# Mutating an antibody Fv against a DUF6471 domain-containing protein from Alteromonadaceae

Target (residues written without a prefix): MDRNQWRMAVQRIVRSEMSIRGVKYQGLSDRLAEVGIDQTADNLRNKVNKGILGADLLLQILFVLNARALSVETIASVLDEHE

Starting Fv (heavy chain H: and light chain L:, each numbered sequentially): VH: QVQLVQSGAEVKKPGSSVKVSCKASGGTSGASLISWVRQAPGQGLEWMGWILTYSGLTNYAQKFQGRVIITADESSNTAYMELNSLKSEDTAVYYCAKLAIVRDSSGSKVSTNAFGIWGQGTMVTVSS VL: DIVLTQTPLSLPVSLGDQASISCRSSQSLLDSKGNNLLHWYLQKPGQSPKLLIYKASNRFSGVPDRFSGSGSGTDFTLKISRVEAEDLGVYFCSQNLQFLESTFGAGTKLELK

This is the structural model for those sequences.
Amino acid sequence: MDRNQWRMAVQRIVRSEMSIRGVKYQGLSDRLAEVGIDQTADNLRNKVNKGILGADLLLQILFVLNARALSVETIASVLDEHE
Amino acid sequence: QVQLVQSGAEVKKPGSSVKVSCKASGGTSGASLISWVRQAPGQGLEWMGWILTYSGLTNYAQKFQGRVIITADESSNTAYMELNSLKSEDTAVYYCAKLAIVRDSSGSKVSTNAFGIWGQGTMVTVSS
Amino acid sequence: DIVLTQTPLSLPVSLGDQASISCRSSQSLLDSKGNNLLHWYLQKPGQSPKLLIYKASNRFSGVPDRFSGSGSGTDFTLKISRVEAEDLGVYFCSQNLQFLESTFGAGTKLELK
Repeated sequence: MDRNQWRMAVQRIVRSEMSIRGVKYQGLSDRLAEVGIDQTADNLRNKVNKGILGADLLLQILFVLNARALSVETIASVLDEHE
Repeated sequence: QVQLVQSGAEVKKPGSSVKVSCKASGGTSGASLISWVRQAPGQGLEWMGWILTYSGLTNYAQKFQGRVIITADESSNTAYMELNSLKSEDTAVYYCAKLAIVRDSSGSKVSTNAFGIWGQGTMVTVSS
Repeated sequence: DIVLTQTPLSLPVSLGDQASISCRSSQSLLDSKGNNLLHWYLQKPGQSPKLLIYKASNRFSGVPDRFSGSGSGTDFTLKISRVEAEDLGVYFCSQNLQFLESTFGAGTKLELK
């Protein structure tokens, strides 16, 4: 697997959960701030668009979005999508 | 500005339960993280737990695990703290609180990580 | 659990005095971003606590500049450069480093001599 495919998977997973909750990047920033985590909306957008965020930030994002369980089947499905 | 308004004082007998409400108003974001803190007369502050209102996820202090139930009704912007099997040492003022958010010089929201928003407190007296 | 120890427990002052209150933590309160998650509150009789200082040294909105916080890691100080009547009450330090689980110091009563 190419590293860019993994980065695209991160982007798609986060964007999908944001879309399900109707949460845009300012709303995501606001939710993180309410649990004591500072990330600007612009910084979140940039990191998610590039698919380059630390595993801790990914977990924090999924946490405040009340994300669905992330299965290996979901990951495999997202990886099969092409740019 | 968000305000937290709590239910009124209660007098309870040992062995009974109490349920205190905390309604958030005056803001657009609602009550997404609500924490509960109590204070016995003449004593310090004691954290009981918190709830994430949009998921129902809770975290309780070990001392209260098994006796406290924190819930939320997101549609009414209200959190609840229920304390069961009341004892005389549970006589206290019960507060709900939220972390305050401030803006930096660029206008960006920054968490204080601190309780900048408190309810008015609810006195619960446990006596026979 | 992280234990916060405040000293003194009672601080008698005259109006206009400088006051200094100490809070010592059993563990470092530095988070991974270098913030000290130590906060100061004032509680007046019959009132809810009010936030004064957050993250060791930042004054909360509307807090007069006579209040200052300092310290890092395990040792923290709140100073009042010139005590006014409205400053009397009980001061608490608090921390919430571990997953927003809070603990509080026992409090320091600032009272007139």

All structures and binding outcomes here are computed predictions, and none has been tested by experiment.

## H:S32H + H:N113L

What happens when H:S32, a CDR-H1 hydrogen-bond partner of target E34, becomes histidine, and H:N113, which grazes G36 from CDR-H3, becomes leucine?

Predicted binding is essentially unchanged, so the starting design remains the baseline. The histidine hydrogen-bonds and packs with E34, and the leucine rests against G36. Losses may offset these gains: H:S111 leaves G36, L:F99 leaves F63, and L:K55 gives up its salt bridge to D38.

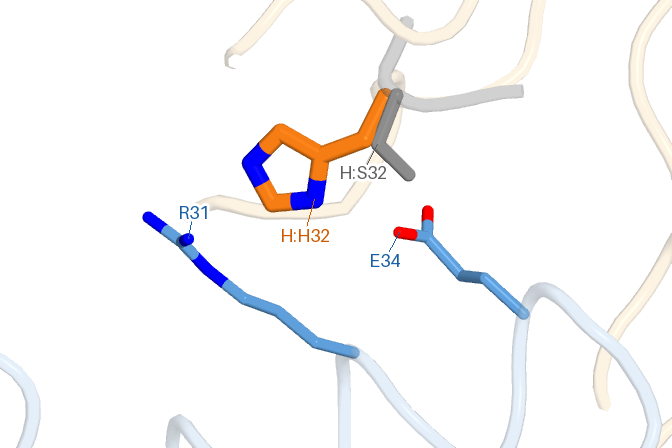
H:S32H near R31 and E34, with the old side chain gray, the new one orange and target residues blue. Each close-up shows one of several predicted models, with close polar atoms joined by dashes; only those that persist from model to model count as bonds in the text.

## H:N113M

How does methionine alone fare in place of H:N113, with its faint touch on G36?

The modelled interaction stays about level, and the mutation is dropped. Methionine packs against G36, while H:L33 and L:K33 gain hydrogen bonds to E34 and G36, respectively. Again H:S111 loses its packing on G36 and the L:K55 salt bridge disappears, suggesting an even trade.

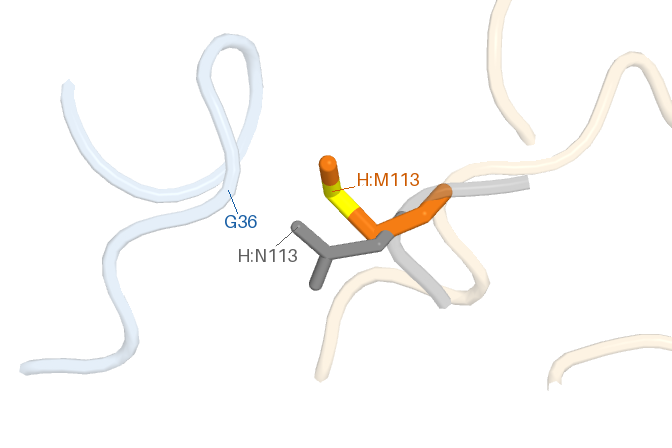
H:N113M beside target G36.

## H:Y54G + H:S55R

In CDR-H2, H:Y54 lies against R31 and V64, and H:S55 against N66. What do glycine and arginine do here?

Predicted binding is weaker, and the baseline stands. No reliable pose emerges. Removing a ring that touches two helical residues is a plausible cost, but the arginine could also be responsible.

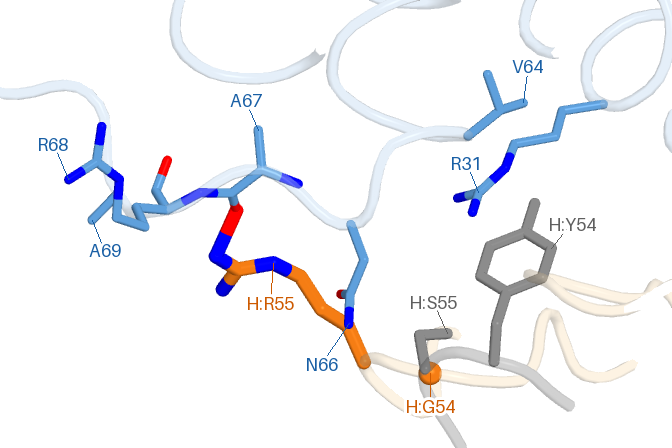
H:Y54G + H:S55R with target R31, V64 and N66.

## H:S111K

H:S111 in CDR-H3 packs against A33 and G36, hydrogen-bonds to the A33 backbone, and bonds to D38 through its own backbone. What if it becomes lysine?

The predicted effect is strongly negative, and serine stays. The complex cannot be modelled with confidence. Although acidic D38 is nearby, a long side chain probably does not fit so close to the target's backbone.

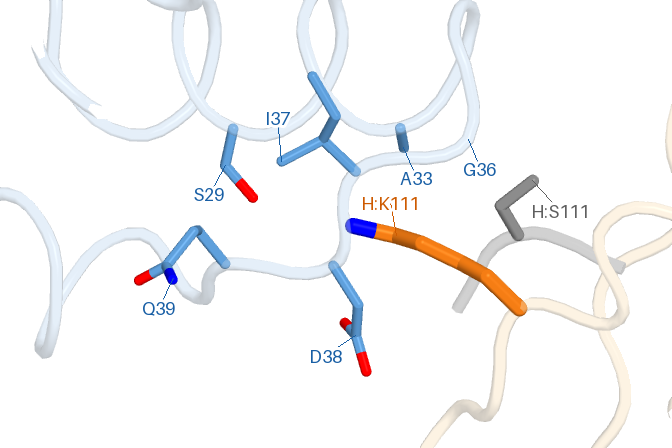
H:S111K among target A33, G36 and D38.

## H:L33A

What follows from trimming H:L33, which leans on V35 from CDR-H1, to alanine?

Predicted binding is improved, and this candidate becomes the baseline. Alanine packs against E34 and hydrogen-bonds to it through the backbone, while L:F99 picks up V35. The smaller residue probably lets the loop settle against the target helix, outweighing the loss of the L:K55 salt bridge to D38.

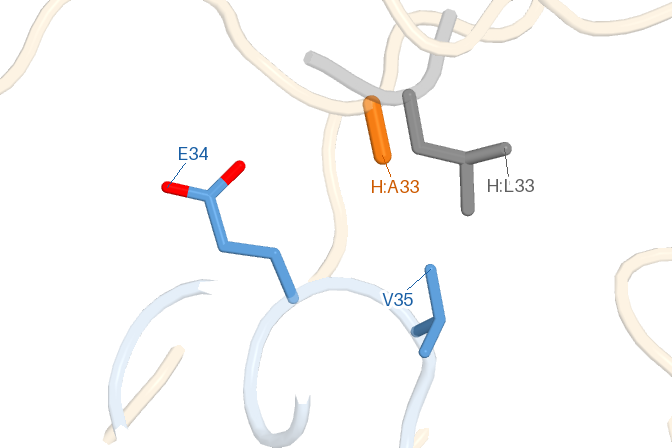
H:L33A next to target E34 and V35.

## H:V110R

H:V110 in CDR-H3 only brushes D38. How does arginine compare?

Predicted binding hardly moves, so valine is retained. Arginine also just skims D38 and forms no salt bridge, though H:N113 gains a hydrogen bond to the G36 backbone. An opposite charge nearby seems to offer little unless the groups actually pair.

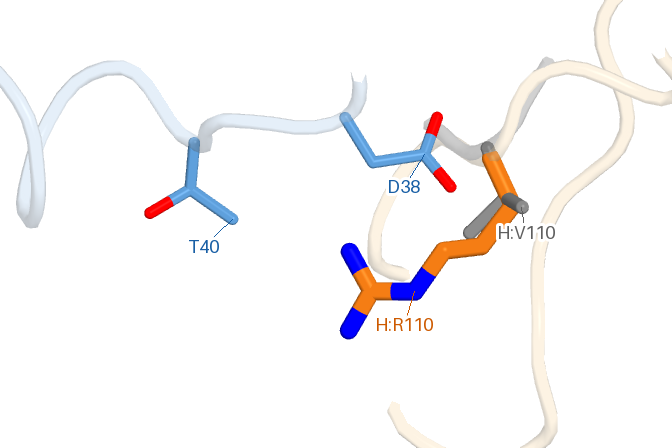
H:V110R near target D38 and T40.

## H:S32K + H:A33L

H:S32 hydrogen-bonds to E34, and H:A33 meets the same residue through packing and a backbone bond. What comes of putting lysine at the first position and restoring leucine at the second?

The modelled interaction gets weaker, and neither mutation is kept. Both residues make only marginal contact with E34, and H:L99 loses V35, although H:Y54 gains a bond to the V64 backbone. Reversing the earlier trimming could explain this, leaving lysine's share uncertain.

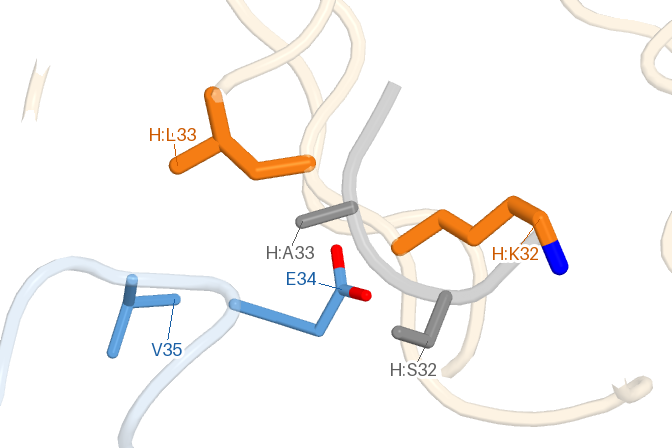
H:S32K + H:A33L facing target E34 and V35.

## H:L99I + H:S111N + H:N113D

Within CDR-H3, H:L99 packs against V35, H:S111 contacts G36 and D38, and H:N113 lightly touches G36. How do isoleucine, asparagine and aspartate perform in their places?

Predicted binding is much weaker, with no trustworthy pose, and the baseline holds. Asparagine may crowd position 111, and aspartate brings negative charge toward an acidic surface. Neither effect can be separated from the branching change at 99.

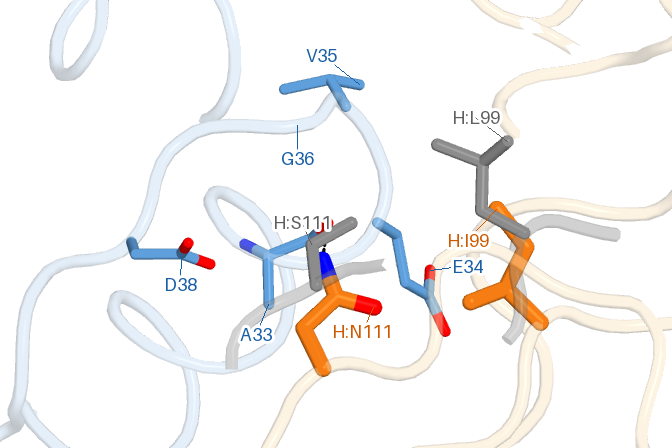
H:L99I and H:S111N around target V35, G36 and D38.

## H:S32A + H:L52V + H:S111D

What if H:S32 on E34 becomes alanine, H:L52 on F63 in CDR-H2 shortens to valine, and H:S111 on G36 and D38 becomes aspartate?

Predicted binding is sharply reduced, and the candidate is set aside. Its placement on the target is too uncertain to read contacts. Aspartate beside D38 could cause both repulsion and crowding, though the other mutations may contribute.

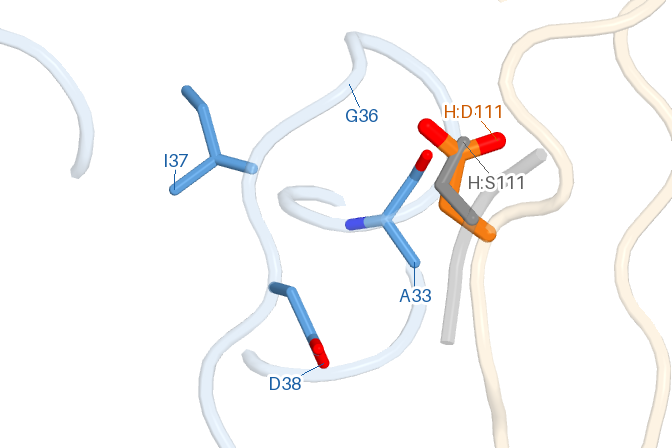
H:S111D beside target A33, G36 and D38.

## H:S32A + H:L99Y

Alanine again replaces H:S32, with its hydrogen bond to E34, while tyrosine replaces H:L99, which rests on V35. What is the result?

The modelled interaction gets stronger, and both mutations enter the baseline. Tyrosine covers G36 as well as V35, whereas alanine scarcely reaches E34. A flat ring suits the exposed backbone of a glycine, making tyrosine the likelier contributor, though it is not tested alone. The serine's hydrogen bond appears dispensable.

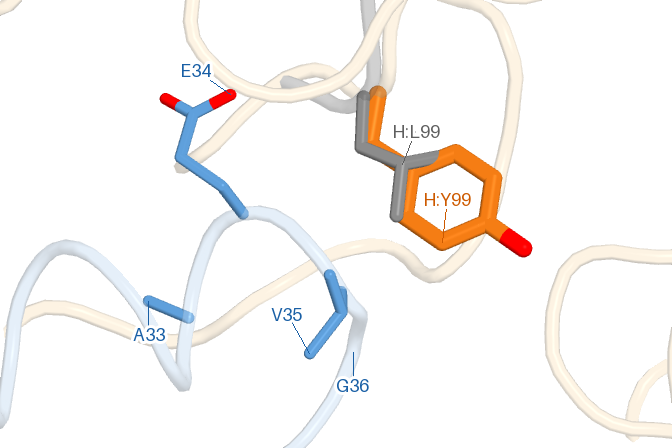
H:L99Y alongside target V35 and G36.

## H:L57R + H:S108N + H:S111P

H:L57 in CDR-H2 touches F63, H:S108 in CDR-H3 has no lasting contact, and H:S111 packs against G36 and bonds to A33 and D38. What do arginine, asparagine and proline bring?

Predicted binding is stronger, and all three are carried forward. Arginine keeps F63 and hydrogen-bonds to N66, asparagine reaches T40, and proline nestles against A33, G36 and D38. H:N113 also bonds to the G36 backbone.

Proline gives up serine's hydrogen bonds, but its compact ring may fit and stiffen the loop where projecting side chains would clash. The gain belongs to the trio as a whole.

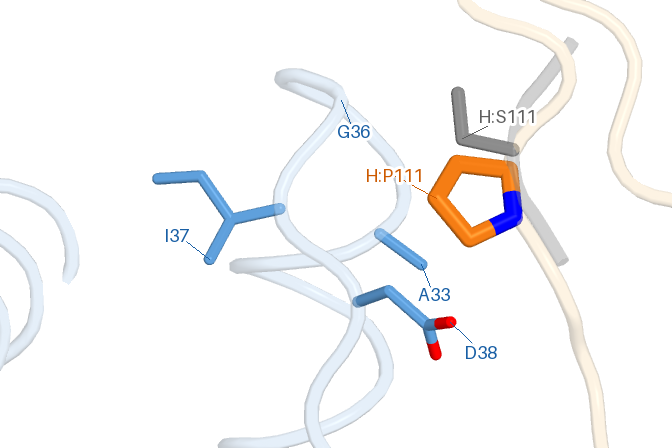
H:S111P with target A33, G36 and D38.

## H:Y54F + H:R57P + H:I101K

H:Y54 contacts R31 and V64, H:R57 engages F63 and N66, and H:I101 in CDR-H3 sits on A33. How does the design respond to phenylalanine, proline and lysine?

The predicted effect is negative, leaving the baseline in place. Phenylalanine keeps the ring contacts, adds E34 and makes a backbone bond to R31. Proline retains F63 but loses N66. Lysine forms a salt bridge with E34, while the one between H:K109 and D30 disappears. The lost polar contacts, or proline's constraint on CDR-H2, may outweigh the additions.

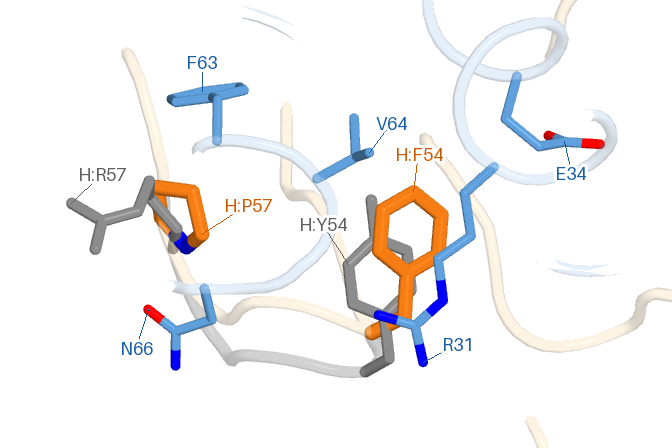
H:Y54F + H:R57P near target R31, E34, F63, V64 and N66.

## H:Y99S + L:F99L

Two aromatic residues share V35, with H:Y99 also covering G36 and L:F99 in CDR-L3 also touching F63. What happens with serine and leucine instead?

Predicted binding is reduced, so both rings stay. Serine only grazes E34, and leucine hardly reaches V35. The smaller side chains probably leave this nonpolar patch poorly covered.

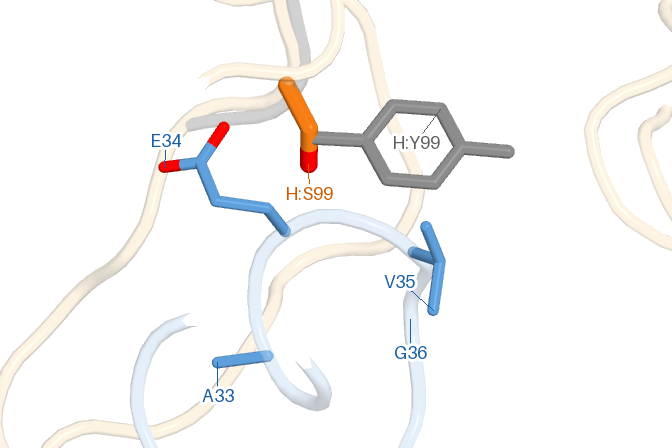
H:Y99S near target E34, V35 and G36.

## H:S55Y + H:V110Y + H:P111K

What if tyrosines replace H:S55, which touches N66, and H:V110, which skims D38, while lysine replaces H:P111 against A33, G36 and D38?

The modelled interaction gets far weaker, and the baseline is retained. No dependable pose is found. Lysine at 111 was already strongly unfavorable alone, so it is the leading suspect, and little can be inferred about the tyrosines.

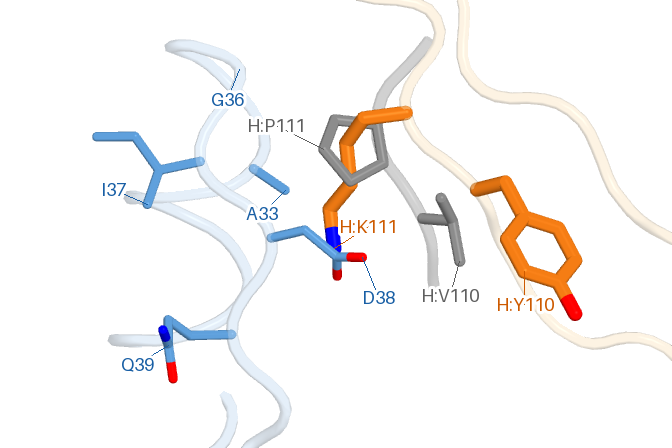
H:V110Y + H:P111K by target A33, G36 and D38.

## H:I101Q

What does polar glutamine do in place of H:I101, which packs against A33?

Predicted binding is about the same, and isoleucine remains. Glutamine touches A33 and E34 only lightly, H:N108 leaves T40, and H:K109 loses its salt bridge to D30. The contacts do not explain the steady outcome, but they suggest that none of these interactions is essential.

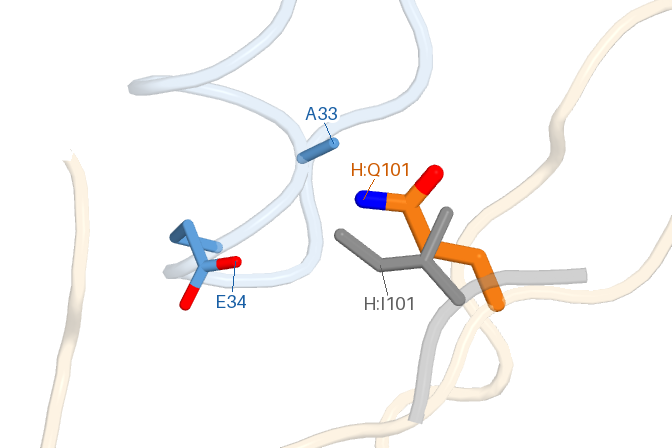
H:I101Q beside target A33 and E34.

## H:I101R + H:N113H + L:F99Q

H:I101 rests on A33, H:N113 packs and hydrogen-bonds at G36, and L:F99 spans V35 and F63. How do arginine, histidine and glutamine compare?

The predicted effect is heavily negative, and none is adopted. The binder shifts position, with arginine forming a salt bridge to D30 and histidine bonding to D38. Glutamine barely meets V35, H:Y99 leaves it, H:W50 leaves F63, and H:R57 loses its bond to N66. The new contacts, including H:L52 on V35, apparently cannot replace the aromatic packing.

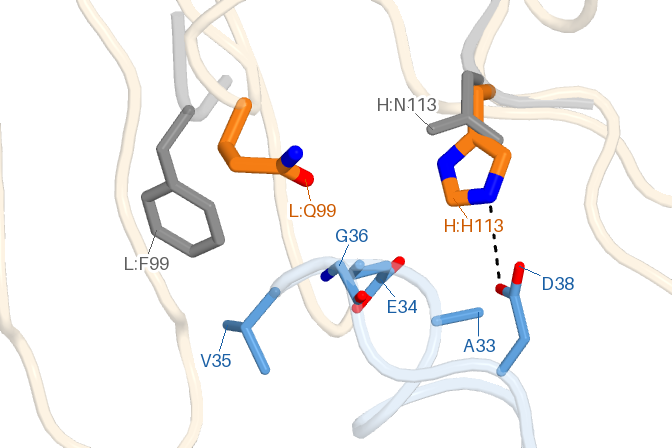
H:N113H and L:F99Q near target V35, G36 and D38, with the old binder laid onto the new pose.

## H:Y99K

What happens when the only mutation is lysine for H:Y99, the ring over V35 and G36?

Predicted binding is far weaker, so tyrosine stays. Lysine makes only a glancing contact with E34, and H:N113 loses its packing and hydrogen bond at G36. This isolates the importance of position 99, probably because a charged, flexible chain covers the patch poorly and fails to support neighboring contacts.

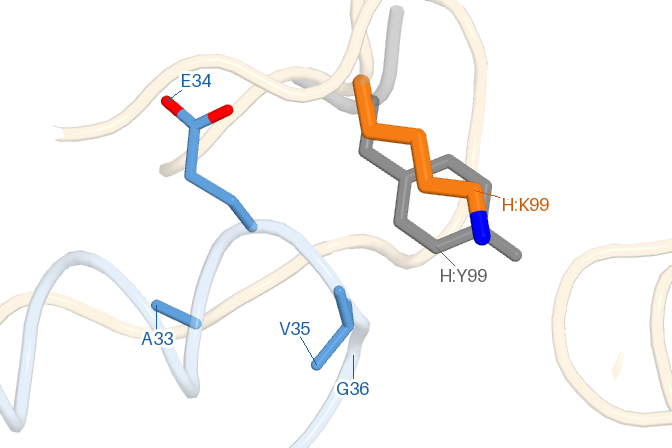
H:Y99K with target E34, V35 and G36.

## H:A31H

H:A31 in CDR-H1 touches R31. What difference does histidine make?

Predicted binding is effectively unchanged, and alanine is kept. Histidine packs against G27, D30 and R31 and hydrogen-bonds to R31. Why these additions bring no gain is unclear from the contacts.

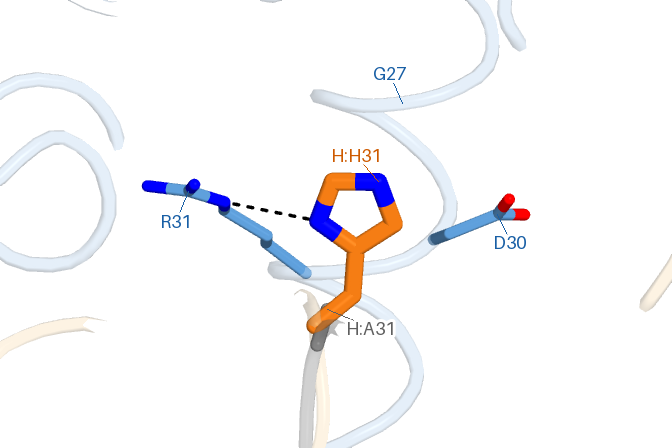
H:A31H against target G27, D30 and R31.

## The resulting design

The best design carries H:S32A + H:L33A + H:L57R + H:L99Y + H:S108N + H:S111P. Its predicted binding is much stronger than that of the starting Fv, with moderate confidence in the modelled interface.

Final sequence: VH: QVQLVQSGAEVKKPGSSVKVSCKASGGTSGAAAISWVRQAPGQGLEWMGWILTYSGRTNYAQKFQGRVIITADESSNTAYMELNSLKSEDTAVYYCAKYAIVRDSSGNKVPTNAFGIWGQGTMVTVSS VL: DIVLTQTPLSLPVSLGDQASISCRSSQSLLDSKGNNLLHWYLQKPGQSPKLLIYKASNRFSGVPDRFSGSGSGTDFTLKISRVEAEDLGVYFCSQNLQFLESTFGAGTKLELK

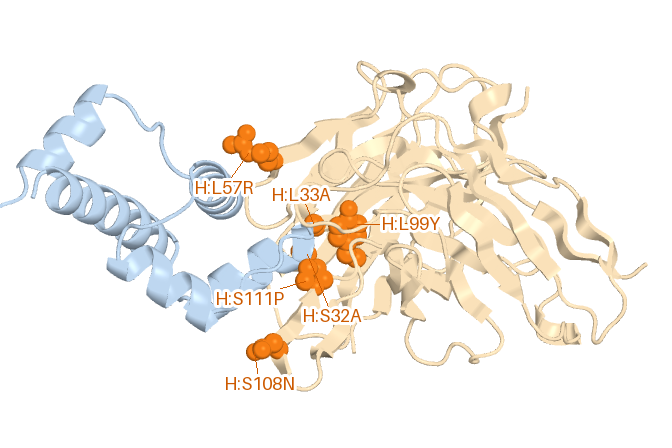
The whole final complex, with the target pale blue, the binder pale orange and side chains that differ from the start as orange spheres.

## What does this target want from a binder?

The predictions favor nonpolar cover over V35, G36 and F63. H:Y99 is the best-supported contributor, joined by L:F99 and L:L100 on V35, and by H:W50, H:L52 and L:F99 on F63. H:Y54 extends the aromatic contact to R31 and V64.

Where the loops approach the end of the helix around A33 to G36, compact residues are favored: alanine at H:33, and proline or serine at H:111. Polar partners complete the modelled interface, with H:K98 at E34, H:R57 at N66, H:N113 at the G36 backbone and, less critically, H:K109 at D30.

The predictions argue against lysine at H:99 or H:111. More tentatively, since these changes come in combinations, they disfavor asparagine or aspartate at H:111 and removing the rings at H:54 or L:99. Although the site is acidic, positive charge is no substitute for fit, and extra contacts at H:31 or H:113 do not by themselves improve predicted binding.